Side-chain edits in a nanobody designed against gamma-glutamylcyclotransferase family protein

The target was a gamma-glutamylcyclotransferase family protein: MTSDLLFVYGTLMRGFDHPMAKLLAGNADFLAEAQCRGRLYLVKHYPGLVRSDDAADIVHGELFRLRARDAMLDEFDMYEACGEGFPPPTEYVREMLPVRLADGSISEAWTYLYNWPVTDLPRIASGRFLEH

The starting nanobody, numbered sequentially along its chain, was: QVQLQESGGGLVQAGGSLRLSCTTSGRTDSIYLSSWFRQAPGEEREFVGAITKVYGVTYYADSVKGRFTISRDNAKNTFYLQMNSLKTEDTAVYYCAAAPGGRNYPRPEKHEYWGQGTQVTVSS

Predicted structure:
């Protein structure tokens, strides 16, 4: 079975007045705050996550378990305009990413990664969208 | 190709109600977001609201929250804008529009298909 976990790091997190954040909150169980190895960029009013191998690069977010995984991932894929029906390169891609919880454990979770160039985007150096 | 056509515009007194319809035809399977925009004379086109294809998630501009409601009838390939508690400031040409994705819902340049517009006039 593929993972039913989703890691979110931006406007989908709890407490955002955003319709897709409300959809997630109503159709998934919040598990924990979590972090991943990566860099966070400001793409307009929303962030983009890029992978990193640098141990100093930490992005903070929230881990959810999806109740109706396939339906929810389909909805988020269409919202993000990514996946098989969209011409590449899409702005975001959905990939599995290791995330670390406060107890040190690692979970594999679906994450929407930014897939366009970031050279002209401001970095959110804190790795925390809420504190940018 | 997707075609959109608005109907239901007209003259209404302030405080009144009006329901706009947007009928879609063509290859609607490529459309995720169905949206309403409006444009008053001398102003830029303004986002009003939108509805998504699968879960029917709705988005509204702050200026219309609580007064306007978007719904759809997939059997008729039609989505609606129910406008209540109308104000003179709501006077505009209203456009329906459609987009393949949802992230940039308030941006008119991200919508690929547009209707011709229907006039709504709210008199005092």
């Amino acid at each position: 079975m593929t993972s039913d976990l989703l890691f979110v790091y931006g406007t989908l997190m709890r407490g955002f007045d955003h319709p897709m954040a409300k959809l997630l909150a109503g159709n998934a169980d919040f598990l924990a705050e979590a972090q991943c190895r990566g860099r966070l960029y400001l793409v307009k009013h929303y962030p983009g996550l890029v992978r990193s191998d640098d141990a100093a690069d930490i992005v903070h977010g929230e881990l959810f378990r999806l109740r109706a995984r396939d339906a929810m991932l389909d909805e988020f894929d269409m919202y993000e305009a990514c996946g098989e029906g969209f011409p590449p390169p899409t702005e975001y891609v959905r990939e599995m990413l290791p995330v670390r919880l406060a107890d040190g454990s690692i979970s594999e979770a679906w994450t929407y990664l930014y897939n366009w160039p970031v050279t002209d985007l401001p970095r959110i150096a804190s790795g925390r969208f809420l504190e940018h | 190709q997707v075609q959109l056509q608005e109907s239901g515009g007209g003259l209404v007194q302030a405080g009144g109600s009006l329901r706009l319809s947007c009928t879609t035809s063509g290859r609607t399977d490529s459309i995720y977001l169905s949206s309403w925009f409006r444009q008053a004379p001398g102003e830029e086109r303004e986002f009003v609201g939108a509805i998504t294809k699968v879960y029917g998630v709705t988005y509204y501009a702050d200026s219309v929250k609580g007064r306007f409601t978007i719904s759809r009838d997939n059997a008729k390939n039609t989505f609606y804008l129910q406008m209540n508690s109308l104000k003179t400031e709501d006077t505009a040409v209203y456009y329906c529009a459609a987009a393949p994705g949802g992230r940039n819902y308030p941006r008119p340049e991200k919508h690929e298909y547009w209707g011709q517009g229907t006039q709504v006039t709210v008199s005092s």

Every structure and outcome here came from a computational prediction, and none was measured in an experiment.

The first mutant combined Pro100→Lys and Asn104→His in the nanobody's CDR3 loop, and the model judged it more likely to bind than the start. Pro100 had only grazed target Met78 and Phe86, whereas Lys100 rested against Phe86. His104 turned a glancing contact with target Tyr46 into close packing and added a hydrogen bond to target Glu91, as an imidazole ring is equipped to do. Either edit could have supplied the gain, and both were kept in the template, the best design so far.

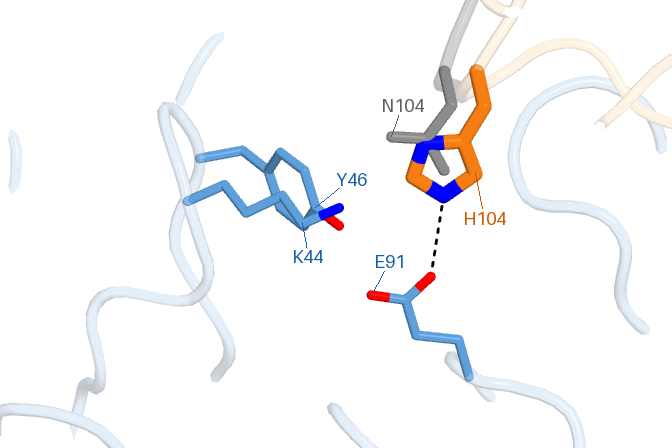
Asn104→His, with the old side chain in gray, the new one in orange, and target Lys44, Tyr46 and Glu91 in blue. Dashes in these pictures mark polar contacts in a single prediction; the text counts only contacts that most of the models share.

Gly101→Met with His104→Ala, also in CDR3, made binding far less likely than for the template, by the model. No reliable complex was predicted. Alanine could not reproduce the histidine's contacts with target Tyr46 and Glu91, and methionine may have crowded the space beside target Met78, Tyr79, Ala81 and Phe86.

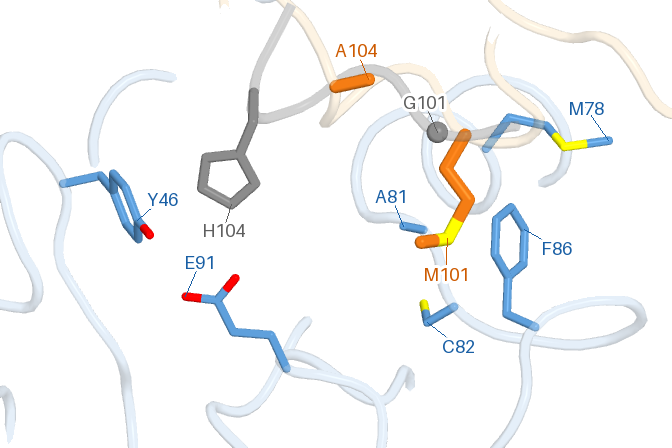
Gly101→Met and His104→Ala laid onto the template's pose, near target Tyr46, Met78, Phe86 and Glu91.

A mutant carrying Tyr32→Leu in CDR1 and Tyr55→Lys in CDR2 was predicted to be far less likely to bind, and its placement was uncertain. In the template, Tyr32 hydrogen-bonded to target Glu75 and lay against that residue, Met78 and Tyr79, while Tyr55 covered target Leu23, Met72 and Glu75. Losing both rings probably left this helical, largely nonpolar surface poorly covered.

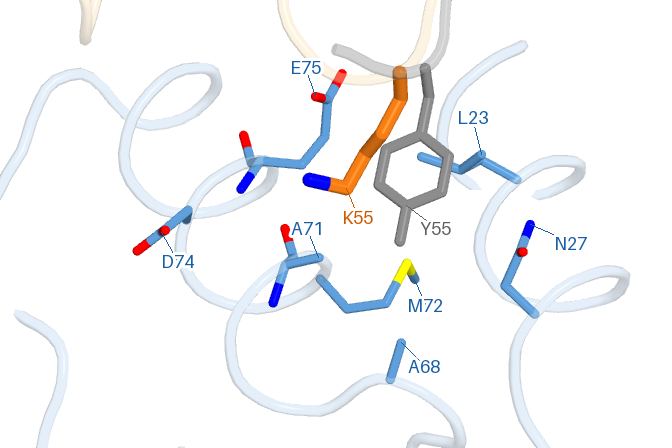
Tyr55→Lys laid onto the template's pose, near target Leu23, Met72 and Glu75.

With Val57→Ala alone in CDR2, the model found the nanobody less likely to bind. Valine had nestled against target Pro19, Met20 and Leu23, but alanine only just reached Pro19. This hydrophobic patch appeared to need more than a methyl group.

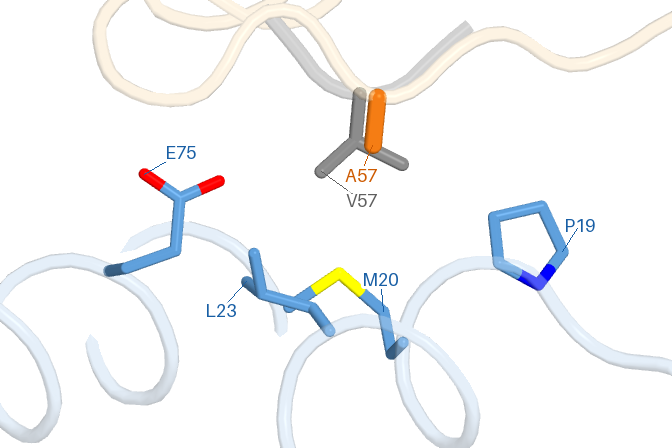
Val57→Ala beside target Pro19, Met20 and Leu23.

Tyr32→Trp in CDR1 and Thr52→Lys in CDR2 together left the nanobody far less likely to bind, according to the model, which settled on no clear arrangement. Tryptophan is bulkier than tyrosine and has no hydroxyl to offer target Glu75. Thr52 had lain at the edge of that glutamate, and a positive charge there did not rescue the pair. Either larger side chain may have been hard to accommodate.

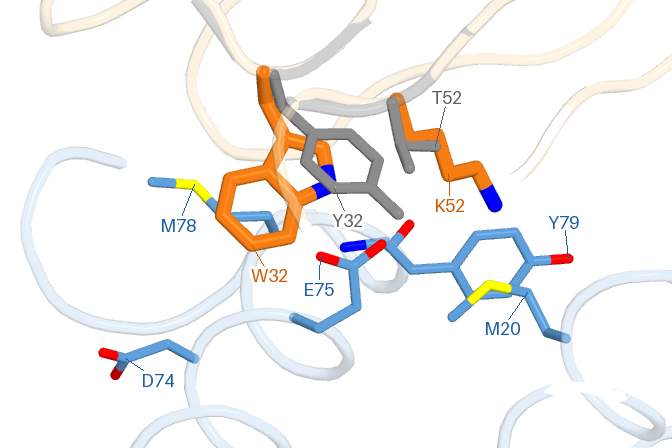
Tyr32→Trp and Thr52→Lys laid onto the template's pose, near target Glu75, Met78 and Tyr79.

The CDR3 edit Arg103→Asn lowered the predicted likelihood of binding. Arginine had formed a salt bridge with target Glu80 while lying among target Tyr46, Tyr79 and Tyr92. Asparagine retained only the main-chain hydrogen bond to Tyr79, which suggested that a long, positive side chain suited this aromatic and acidic site.

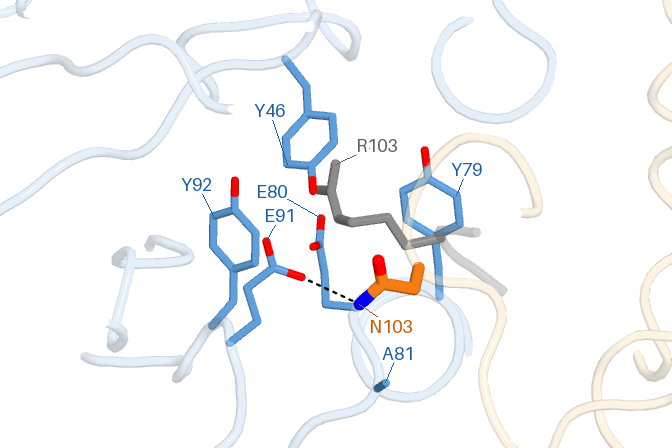
Arg103→Asn among target Tyr46, Tyr79, Glu80 and Tyr92.

Pairing Tyr32→Arg in CDR1 with Val57→Glu in CDR2 gave a mutant far less likely to bind, by the model, and no dependable structure of the complex. Glutamate would have brought a charge to the nonpolar patch of target Pro19, Met20 and Leu23. Arginine might have paired with target Glu75, but was probably a poor substitute for a ring against target Met78 and Tyr79.

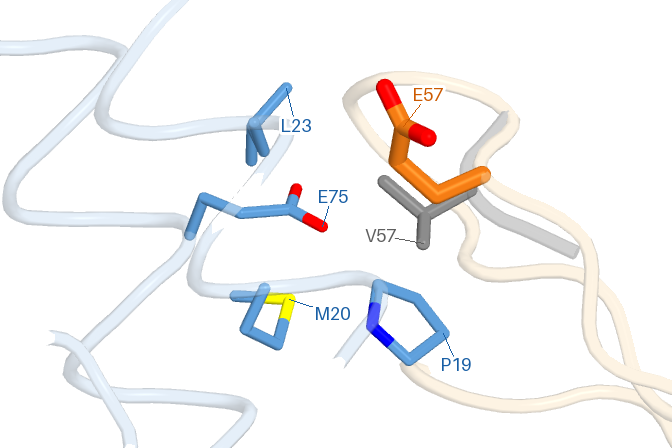
Val57→Glu laid onto the template's pose, facing target Pro19, Met20 and Leu23.

Tyr55→His in CDR2 was tried with Gly102→Tyr in CDR3, and the model rated binding far less likely. It could not place this mutant with confidence. The main chain of Gly102 had hydrogen-bonded to that of target Met78 and Tyr79, a close approach that a ring could obstruct. Histidine also offered less nonpolar surface to target Leu23 and Met72.

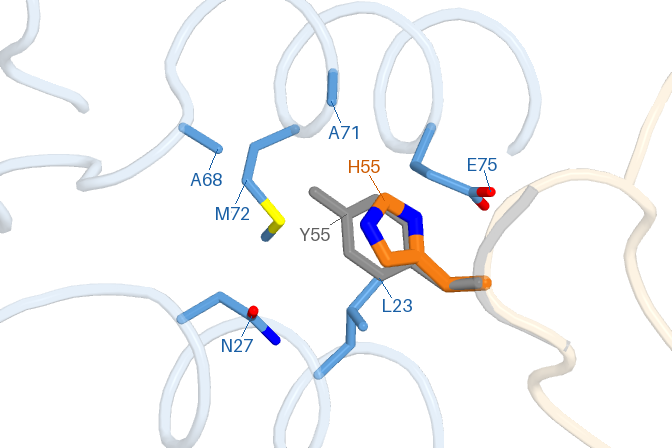
Tyr55→His near target Leu23, Met72 and Glu75.

After the single CDR3 edit Lys100→Phe, the nanobody was computed to be less likely to bind. Both side chains leaned on target Phe86, so the contacts did not explain the difference. The template kept its lysine.

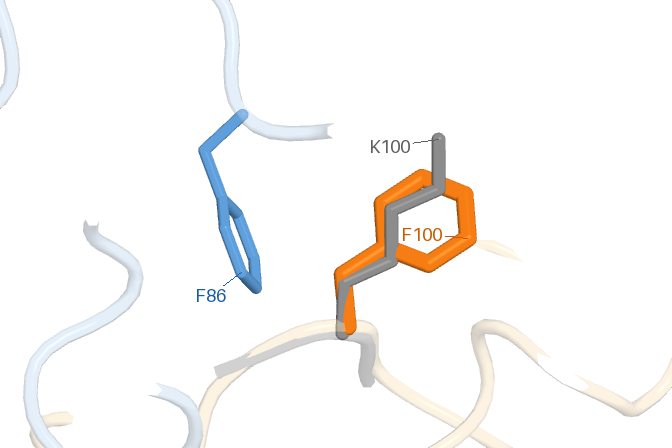
Lys100→Phe next to target Phe86.

For Tyr59→Lys in CDR2 plus Arg103→Lys in CDR3, binding was far less likely by the model, and the predicted complex was unreliable. The first edit removed a ring from target Pro19. The second preserved the charge facing target Glu80, but lysine lacks the flat guanidinium group that may have suited the target's nearby tyrosines.

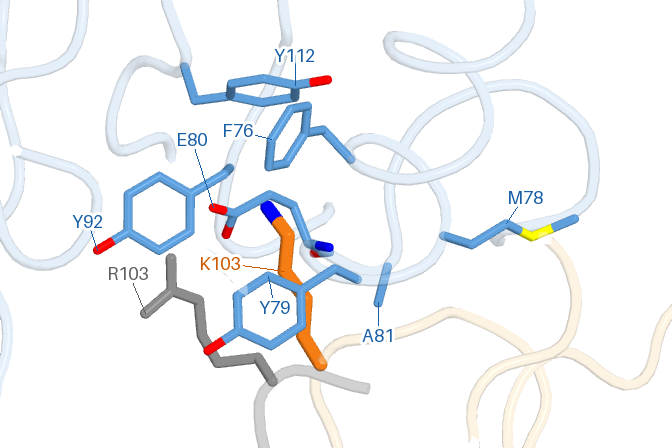
Arg103→Lys laid onto the template's pose, near target Tyr79, Glu80 and Tyr92.

Val54→Lys and Tyr59→Met, both in CDR2, made the nanobody more likely to bind in the model's estimate. The contacts offered little explanation. Lys54 only brushed target Glu75, as valine had, Met59 took over the packing against target Pro19, and nanobody Val57 lost its contact with target Met20. Longer-range attraction between the lysine and the acidic target was one possibility. Both edits entered the template.

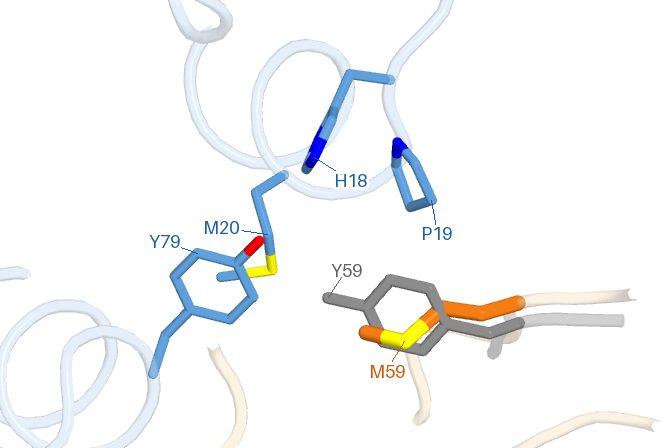
Tyr59→Met beside target His18, Pro19 and Met20.

The CDR3 mutant with Lys100→Arg and His104→Arg was far less likely to bind than this new template, by the model, and had no well-defined position on the target. Lys100 had by then been only lightly touching target Met78 and Phe86, while His104 still engaged target Tyr46 and Glu91. Arginine may have been too long to replace the histidine, although the two edits were not separated.

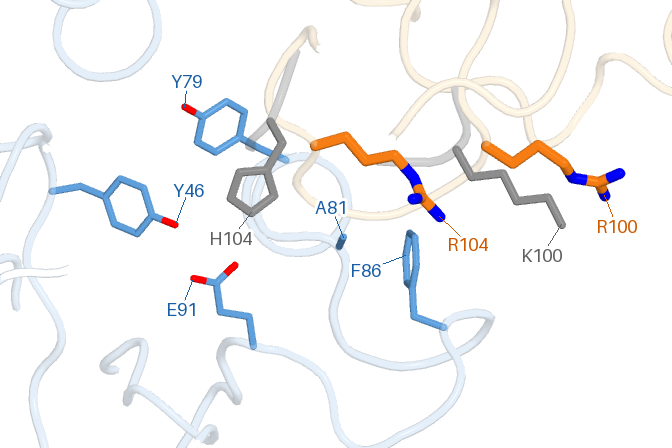
Lys100→Arg and His104→Arg laid onto the template's pose, near target Tyr46, Phe86 and Glu91.

Lys54→Arg in CDR2 with Gly102→Leu in CDR3 sharply reduced the modelled likelihood of binding. Arg54 gained a hydrogen bond to the backbone of target Ala71. Leu102 kept the main-chain bond to target Met78 but exchanged the one to target Tyr79 for packing. Nearby, nanobody Arg103 lost its salt bridge to target Glu80 and its contact with target Tyr92, and nanobody Tyr32 came away from target Tyr79. Bulk at position 102 plausibly disturbed the loop, and new contacts, including a hydrogen bond from nanobody His104 to target Glu80, did not compensate.

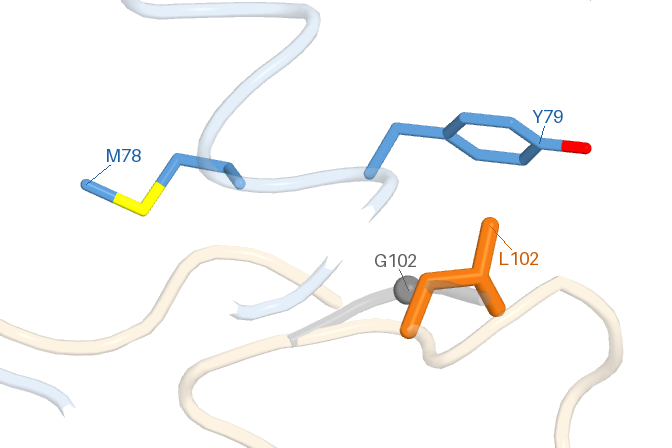
Gly102→Leu against target Met78 and Tyr79.

When Tyr32→Val in CDR1 accompanied Arg103→Lys in CDR3, the model found binding far less likely and gave no trustworthy complex. Valine could offer no side-chain hydrogen bond to target Glu75, and lysine may have fitted poorly between target Tyr46, Glu80 and Tyr92. Arg103→Lys had again come with another edit, so its own cost remained unknown.

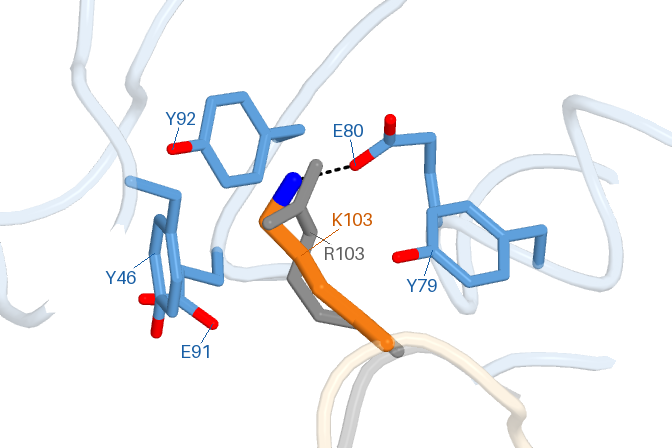
Arg103→Lys among target Tyr46, Tyr79, Glu80 and Tyr92.

Arg107→Glu reversed a charge in CDR3, and the mutant was more likely to bind, by the model. Arginine had sat close to the similarly charged target Lys44, whereas glutamate formed a salt bridge with it. Nanobody Val57 and Met59 also both gained packing against target Met20. The benefit belonged to this lone edit, most simply because it replaced repulsion with attraction, and Glu107 joined the template.

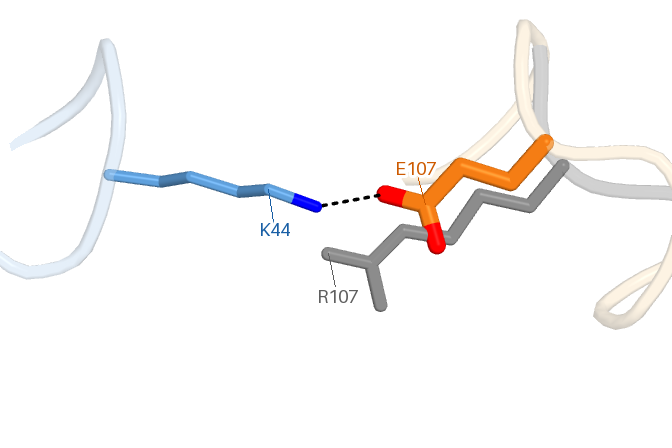
Arg107→Glu opposite target Lys44.

Tyr105→Thr, in the same loop, was predicted to make binding far less likely. Tyrosine had only skimmed target His18 and Tyr79. Threonine made no lasting contact, and nanobody Met59 slipped off target Met20. These small changes hardly accounted for so large a loss, and the ring may instead have supported the shape of CDR3.

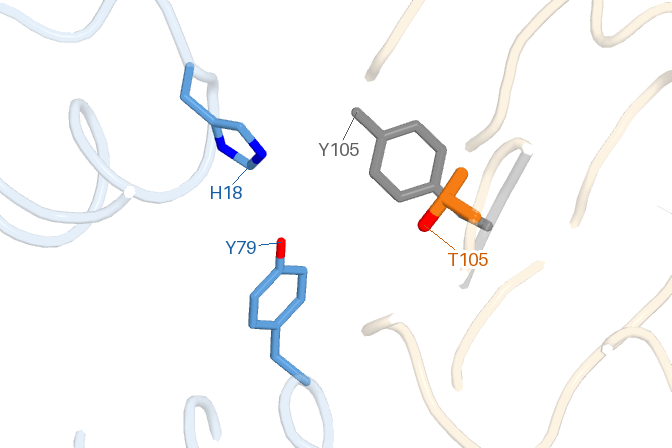
Tyr105→Thr near target His18 and Tyr79.

With Gly102→Asp and Tyr105→Arg in CDR3, the nanobody was far less likely to bind, by the model, and it shifted on the target. Asp102 lost the main-chain bonds to target Met78 and Tyr79 and merely grazed target Phe86, while Arg105 settled against target Tyr46. Nanobody Tyr32 parted from target Tyr79, and nanobody Tyr55 from target Leu23 and Met72. New contacts from nanobody Phe47 to target Pro19 and from nanobody Thr52 to target Glu75 were apparently a poor exchange.

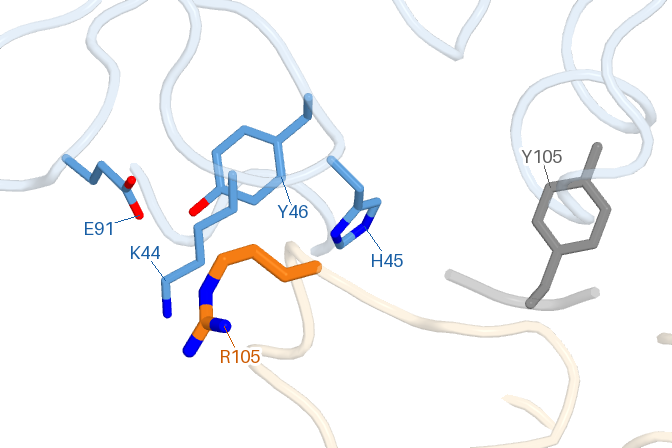
Tyr105→Arg, with the template laid onto the new pose, near target Lys44, Tyr46 and Glu91.

Gly56→Arg in CDR2 and His111→Ala in CDR3 produced a mutant that the model considered less likely to bind. Neither position held a steady contact with the target before or after. Nanobody Lys100 gained a hydrogen bond to the backbone of target Gly85, and nanobody Arg103 one to target Tyr92, while nanobody Met59 lost target Met20. These mixed changes left the result unexplained.

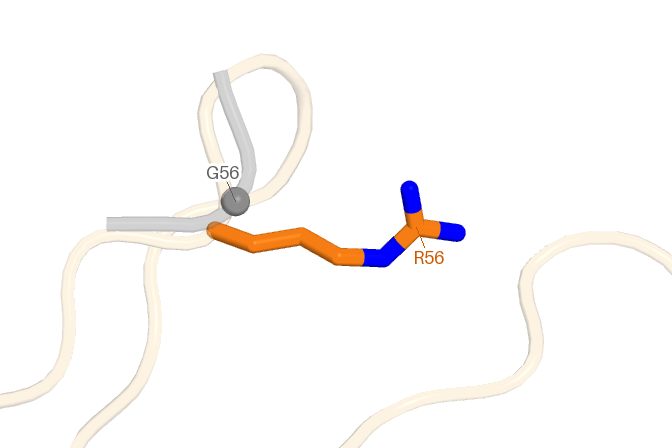
Gly56→Arg, with no target residue close enough to be drawn.

The best design of the series carried Val54→Lys, Tyr59→Met, Pro100→Lys, Asn104→His and Arg107→Glu. By the model it was far more likely to bind than the start, and its interface was predicted with confidence. Its sequence was: QVQLQESGGGLVQAGGSLRLSCTTSGRTDSIYLSSWFRQAPGEEREFVGAITKKYGVTMYADSVKGRFTISRDNAKNTFYLQMNSLKTEDTAVYYCAAAKGGRHYPEPEKHEYWGQGTQVTVSS

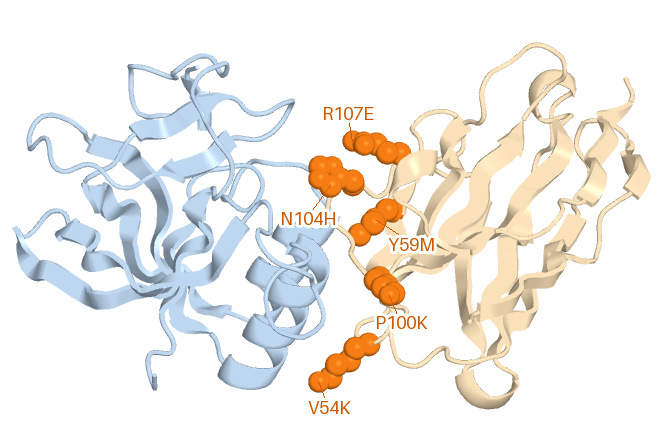
The whole final complex, with the target in pale blue, the nanobody in pale orange, and side chains that differ from the start as orange spheres.

Against the target's helices, the predictions favored aromatic and nonpolar side chains. Nanobody Tyr32 supplied a hydrogen bond to target Glu75 and a ring for target Met78 and Tyr79, and nanobody Tyr55 covered target Leu23 and Met72, although both tyrosines were only ever replaced in paired edits. The target's patch of Pro19, Met20 and Leu23 preferred valine to alanine at nanobody position 57, with Met59 alongside.

In CDR3, the predictions favored Gly102 for a close approach to the target's backbone, Arg103 for target Glu80 and its surrounding tyrosines, His104 for target Tyr46 and Glu91, and an acidic residue at 107 for target Lys44. They also preferred lysine to phenylalanine at 100, and tyrosine at 105 despite its sparse contacts. The changes to avoid in the nanobody, by the model, were small side chains at 57, 103 or 105, a positive charge at 107 and, on the less direct evidence of paired edits, added bulk at 101 or 102 and the loss of Tyr32 or Tyr55.